Side-chain swaps in a minibinder against an HsdR N-terminal domain protein

The starting design was a 77-residue minibinder that sat with its second and fourth helices against the strands and loops of its target, a type I restriction enzyme HsdR N-terminal domain-containing protein from Bacteroidales. All structures and binding effects here are model predictions, and experiments might show something different.

Target sequence: MKHGEHGKHGKHGKHGEHGEHGEHGEHQEHREHQEHGEHREALIWDPLRKKQVALTPEERVRQWFIGVLQQRMKVPAHMMMSEVSMNFGRKLFRADILVYGRDTAPLMVVECKRPEVDMSREVLDQVLRYNLALEVKYLAITNGTKTFGFVRSGDTFVQLNEFPDWETMQKSEP

Starting binder: MSEVEKIKKRVKPKFMRAAREMKRENPGESVEEKQVKQNKLFRRYVRENPEELEKLGDELLEFRNKVMDGVNKILEQ

This is the structural model for those sequences.
Amino acid sequence: MKHGEHGKHGKHGKHGEHGEHGEHGEHQEHREHQEHGEHREALIWDPLRKKQVALTPEERVRQWFIGVLQQRMKVPAHMMMSEVSMNFGRKLFRADILVYGRDTAPLMVVECKRPEVDMSREVLDQVLRYNLALEVKYLAITNGTKTFGFVRSGDTFVQLNEFPDWETMQKSEP
Amino acid sequence: MSEVEKIKKRVKPKFMRAAREMKRENPGESVEEKQVKQNKLFRRYVRENPEELEKLGDELLEFRNKVMDGVNKILEQ
Repeated sequence: MKHGEHGKHGKHGKHGEHGEHGEHGEHQEHREHQEHGEHREALIWDPLRKKQVALTPEERVRQWFIGVLQQRMKVPAHMMMSEVSMNFGRKLFRADILVYGRDTAPLMVVECKRPEVDMSREVLDQVLRYNLALEVKYLAITNGTKTFGFVRSGDTFVQLNEFPDWETMQKSEP
Repeated sequence: MSEVEKIKKRVKPKFMRAAREMKRENPGESVEEKQVKQNKLFRRYVRENPEELEKLGDELLEFRNKVMDGVNKILEQ
């Protein structure tokens, strides 16, 4: 049995539709594997999916940011989902974390990247354009080391200095 | 059957029926337009039935997504 629990460290992680390629993912931390020629993935508990999931570098970032949402932004756990798909028209959109309001309106999309992904303007712009169609009010993009927040203003996103809490997010329409 | 399961079995068919009616009554609207209307219908239902849906508790979002998945399948047909 593998005990894959890793403490929250807040600075590592990744996710994205950023064209990551064939490198072995950066291993931030994983439990030692004792296998003869076979690979076993370390696991981590995901409180949103309520199951053990593979502890990839991106998953470390996702789990860290779930903690940020709960502790700093006061989002109830049951108003968040991880690794969620949404249909709009005939197109399927995906979010690493989706935050909902009290009436189940989507409020914020979070995109998680592995820590080695450079958070360049080009990477940020790609994520922003992808999420414009979803009509959510807030967007967070993080690789665990750098985190950027945005609020929708018309047909664009404007960068935030800090995230509002869950109650404040609900006072504005997407 | 639990109270939560009774709520789910009563509520989901209402939205499935509403989706079928919307499809029949609005053949010229896009799937996207109908999805927006259905999402608003569900949000209104939640706002108007807080005590009933509070009983769902932690299951609310999962239930919402299951309802919307069924609705979207109907609308895409």

On helix 2, Glu32 lay against the target's Phe88 and Gly89, and Gln35 hydrogen-bonded to that glycine's backbone. Further along, Arg43, Val46 and Arg47 gathered around the target's Asp103, both arginines forming salt bridges to it. The binder's Asp58, in a loop, rested on the target's His78. On helix 4, Leu60 and Arg64 met the target's Thr104, Leu61 nestled among its Met79, Met81, Tyr100 and Thr104, and Glu76 made a backbone hydrogen bond to its Arg90.

The first step, Phe42Met in helix 2, was expected to weaken the complex greatly. The phenylalanine had only grazed the target's Thr104, yet with methionine the binder could not be placed reliably. So slight a contact does not explain the loss; perhaps the ring supported the binder's own fold. The starting design remained the baseline.

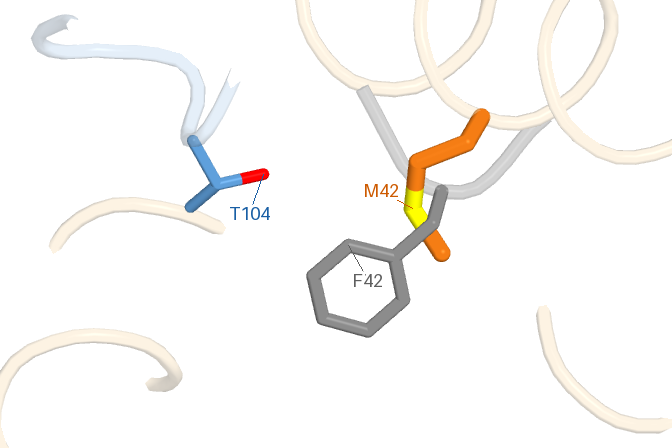
Phe42Met laid onto the earlier design's pose near target Thr104, with the old side chain gray, the new one orange and the target blue. The close-ups each come from a single predicted structure, whose polar contacts are dashed; the description keeps to bonds found in a majority of the models.

Checked in silico, Asn65His in helix 4 looked like an upgrade. The asparagine had merely brushed the target's Met81, Val84 and Tyr100, whereas histidine settled against Met81 and Met86 and hydrogen-bonded to Tyr100. A ring that is both flat and polar plausibly suited this mix of methionines and tyrosine. The binder's Gln35 and Val36 also gained contact with the target's Phe88, and its Arg64 with the target's Tyr100. This became the baseline.

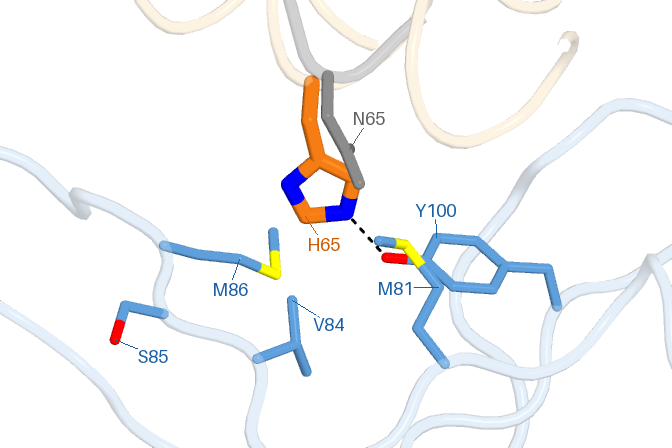
Asn65His beside target Met81, Val84, Met86 and Tyr100.

Given Glu32Ile in helix 2, the binder was predicted to bind far worse. Isoleucine kept the glutamate's contact with the target's Phe88 but not with Gly89, while the binder's Val36 and Arg43 lost their packing against target Phe88 and Asp103, respectively. The branched side chain may have shifted how the helix lay. Glu32 stayed.

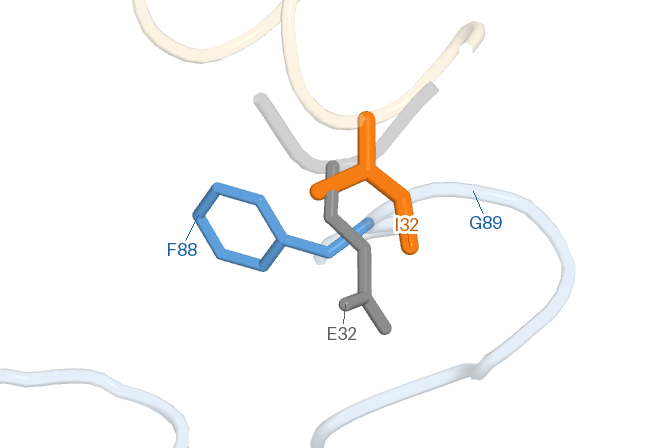
Glu32Ile with target Phe88 and Gly89.

Val46Lys, also in helix 2, was expected to weaken the complex severely. Valine had rested against the target's Asp103, so a lysine might have offered a salt bridge, but no dependable binding arrangement emerged. The site probably had too little room for a long, charged side chain, and the swap was dropped.

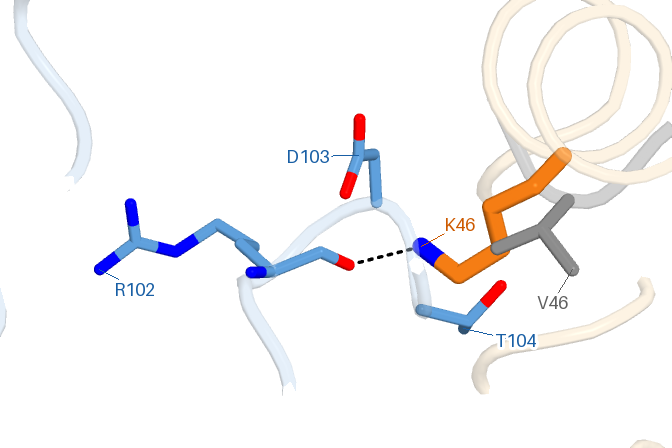
Val46Lys with target Arg102, Asp103 and Thr104.

In the model, the loop swap Asp58Glu looked like a large downgrade. In the baseline, aspartate formed a salt bridge with the target's Lys50 and leaned on its His78, and glutamate did the same. The binder's Leu61, however, lost touch with the target's Met80. The extra methylene may have nudged the neighbouring helix, though the contacts hardly account for so large an effect. Asp58 was retained.

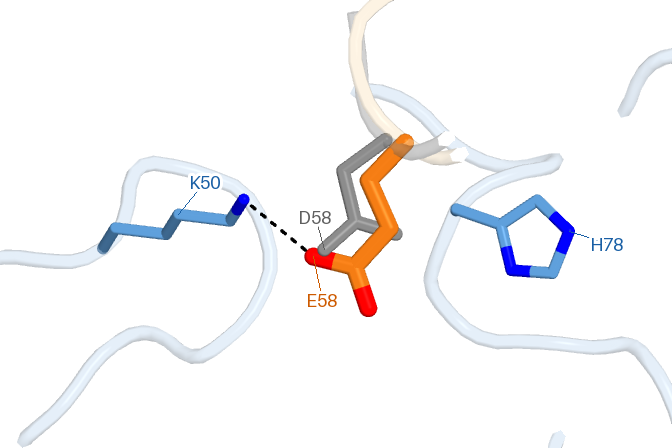
Asp58Glu with target Lys50 and His78.

With Arg43Asn in helix 2, the binder was predicted to bind better. Asparagine still lay against the target's Asp103 and Ala105, but gave up the arginine's salt bridges to Asp103 and Glu173. The contacts alone do not explain the gain. With the binder's Arg47 already paired to that aspartate, a second long, flexible cation may have cost more than it returned. Asn43 joined His65 in the baseline.

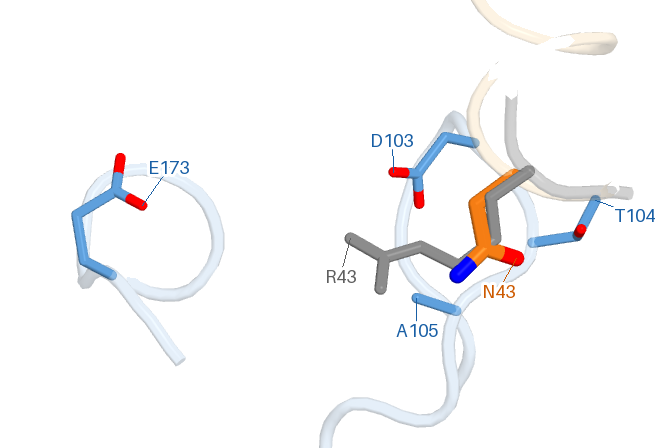
Arg43Asn among target Asp103, Thr104, Ala105 and Glu173.

Val31Leu, in the same helix, was expected to strengthen the complex. Valine had made no lasting contact with the target, while leucine reached its Gly89 and Arg90. The longer nonpolar side chain seemed to close a gap over this loop and extend the interface. Leu31 was carried forward with Asn43 and His65.

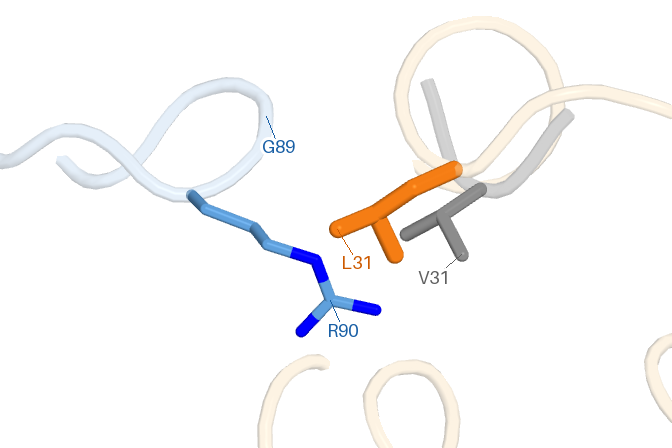
Val31Leu with target Gly89 and Arg90.

Modelled next, Glu62Asp in helix 4 looked like a wash. Neither acid engaged the target consistently, so shortening the side chain presumably had little to disturb. The baseline kept Glu62.

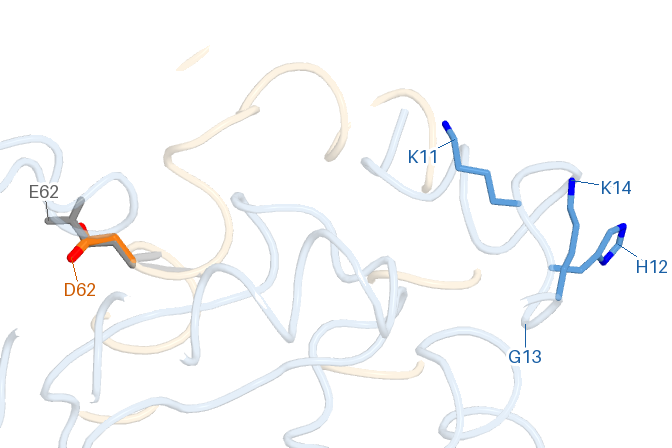
Glu62Asp with target Lys11, His12, Gly13 and Lys14.

Given Val46Gln, the binder was predicted to bind much more weakly. In this baseline the valine touched both Asp103 and Thr104 of the target, and with glutamine the complex had no convincing geometry. Since a neutral side chain had now fared poorly, like lysine, length or polarity seemed a likelier problem than charge alone. Val46 remained.

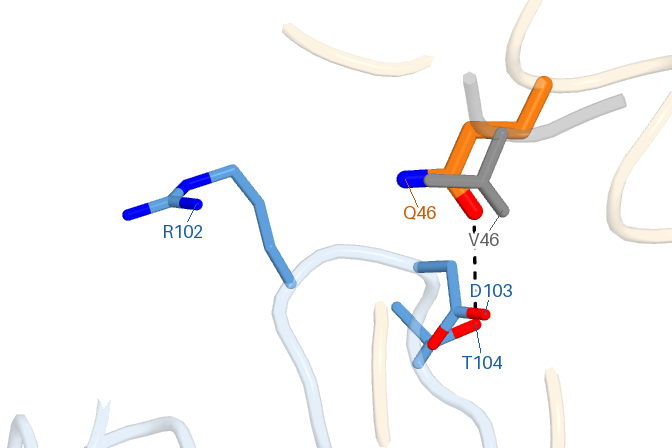
Val46Gln with target Arg102, Asp103 and Thr104.

Leu60Phe in helix 4 was expected to weaken the complex sharply. Phenylalanine met the target's Thr104 as leucine had, but over on helix 2, Val36 came away from the target's Phe88 and Asn43 from its Asp103. The bulkier ring may have tilted the binder, keeping the local contact at the expense of distant ones. The swap was set aside.

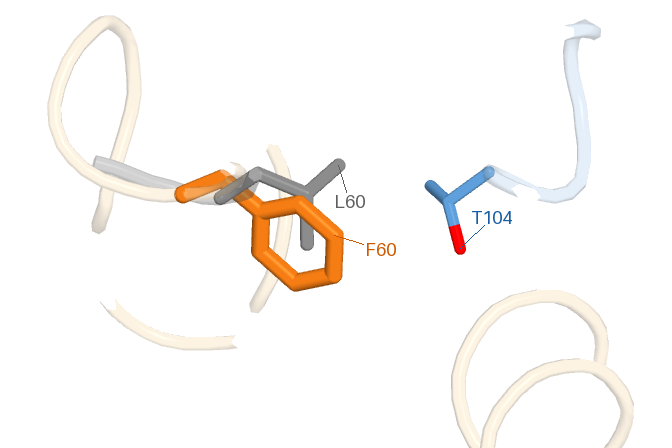
Leu60Phe beside target Thr104.

In silico, Arg64Leu, a turn further along helix 4, looked like a major downgrade. Arginine had lain against the target's Thr104 and hydrogen-bonded to both its backbone and its side chain. Leucine's side chain can donate neither bond, which may be why the model found no trustworthy placement for the binder. The baseline kept Arg64.

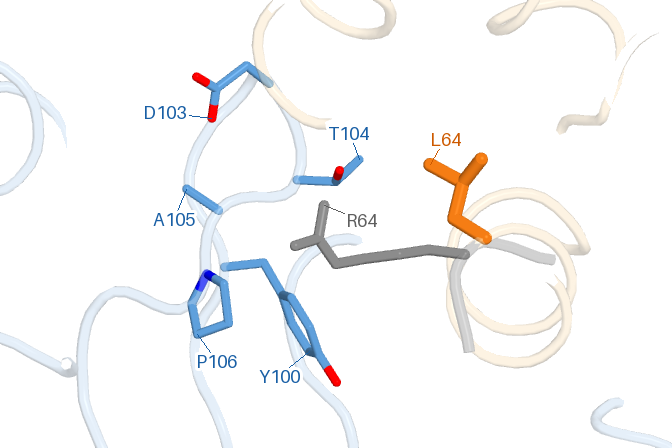
Arg64Leu laid onto the earlier design's pose, with target Tyr100, Asp103, Thr104, Ala105 and Pro106.

Carrying Leu61Phe in the same helix, the binder was predicted to bind far worse. Leucine had fitted against the target's Met79, Met80, Met81, Tyr100 and Thr104, and phenylalanine kept all but Met80. The binder's Asn72 gained a contact with the target's Asn87, but its Val36 left the target's Phe88, and its Asn43 and Arg47 no longer packed against the target's Asp103. The fit at this largely nonpolar patch apparently depended on shape as well as hydrophobicity. Leu61 stayed.

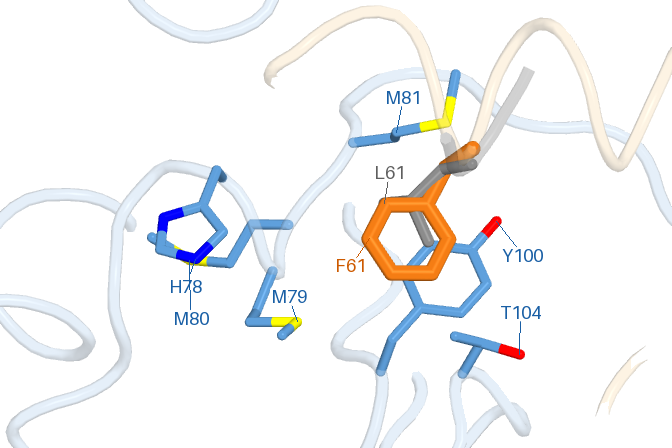
Leu61Phe among target Met79, Met80, Met81, Tyr100 and Thr104.

Glu62Arg was expected to leave the complex about as strong as before. Where glutamate had no regular partner, arginine skimmed the target's Leu48, Arg49 and Met81, while the binder's Val36 lost the target's Phe88. That even a charge reversal mattered so little suggested a peripheral position. The baseline was unchanged.

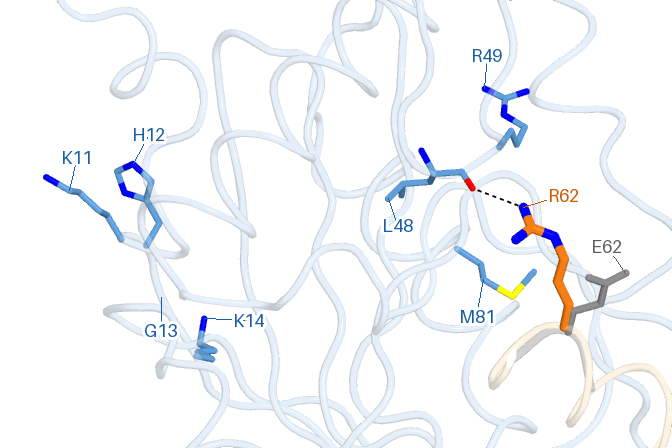
Glu62Arg with target Lys11 through Lys14, Leu48, Arg49 and Met81.

Checked in the model, Glu62Met looked like a wash. Unlike the glutamate, methionine just reached the target's Met81, but so glancing a touch probably buried too little surface to matter. Glu62 was again retained.

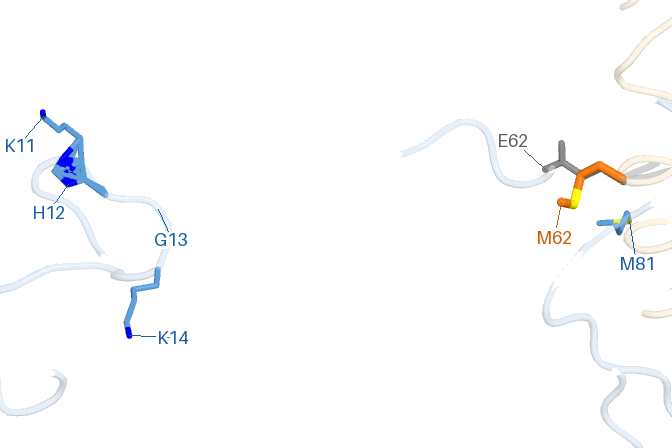
Glu62Met with target Lys11 through Lys14 and Met81.

Given Arg64Phe, the binder was predicted to bind much worse. As with leucine, no reliable bound arrangement appeared. The ring offered bulk but nothing to replace the arginine's hydrogen bonds to the target's Thr104, again suggesting that this position needed a polar group. The swap was dropped.

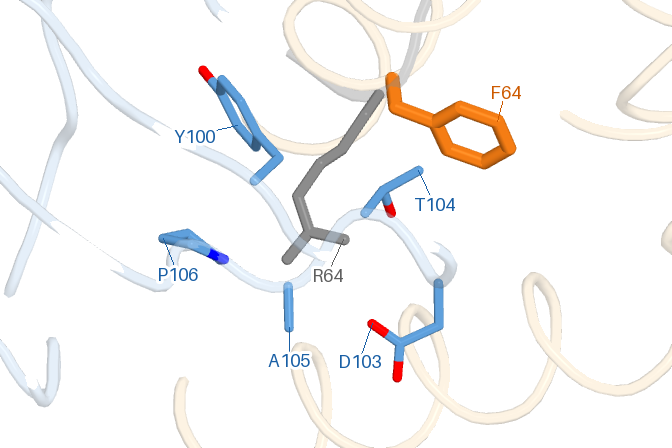
Arg64Phe laid onto the earlier design's pose, with target Tyr100 and Asp103 through Pro106.

Arg64His was expected to weaken the complex, though less drastically than the nonpolar swaps there. Histidine kept a hydrogen bond to the target's Thr104, which may have softened the loss, but lacked the arginine's backbone bond and packing. The binder's Asn43 gained hydrogen bonds to the target's Thr104 and Asp103 backbone, and its Asp58 regained the target's His78. Against that, the binder's Gln35 and Val36 came off the target's Phe88, and its Val46 off the target's Thr104. Arg64 stayed.

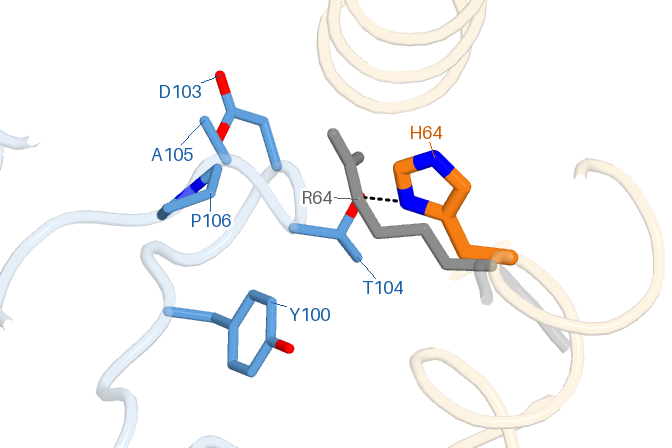
Arg64His with target Tyr100, Asp103, Thr104, Ala105 and Pro106.

The best design overall was Val31Leu/Arg43Asn/Asn65His. It was predicted to bind far better than the start, and its interface was modelled with confidence.

Final binder: MSEVEKIKKRVKPKFMRAAREMKRENPGESLEEKQVKQNKLFNRYVRENPEELEKLGDELLEFRHKVMDGVNKILEQ

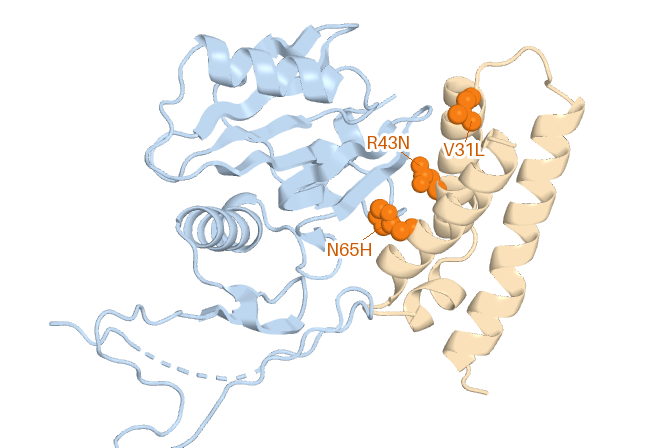
The whole final complex, with the target pale blue, the binder pale orange and the side chains of Val31Leu/Arg43Asn/Asn65His as orange spheres.

Taken together, the predictions favor a binder that covers three patches of this target. Over the target's Phe88, Gly89 and Arg90, they favor a leucine's reach at binder position 31, backed by Glu32, Val36 and the hydrogen bond from Gln35. Around the target's Asp103 to Ala105 loop, they favor a short polar Asn43, a compact nonpolar Val46, a salt bridge from Arg47, a leucine at 60 and a long hydrogen-bond donor, Arg64. On the target's methionine-rich stretch and Tyr100, they favor a snug Leu61 and a His65 that both packs and hydrogen-bonds, with the short acid Asp58 pairing with the target's Lys50 nearby. Binder position 62 seemed indifferent to the side chains tried. The swaps to avoid, on these predictions, are aromatic rings at 60 or 61, long polar side chains at 46, isoleucine at 32, a longer acid at 58, methionine in place of Phe42, and replacements for Arg64, above all nonpolar ones.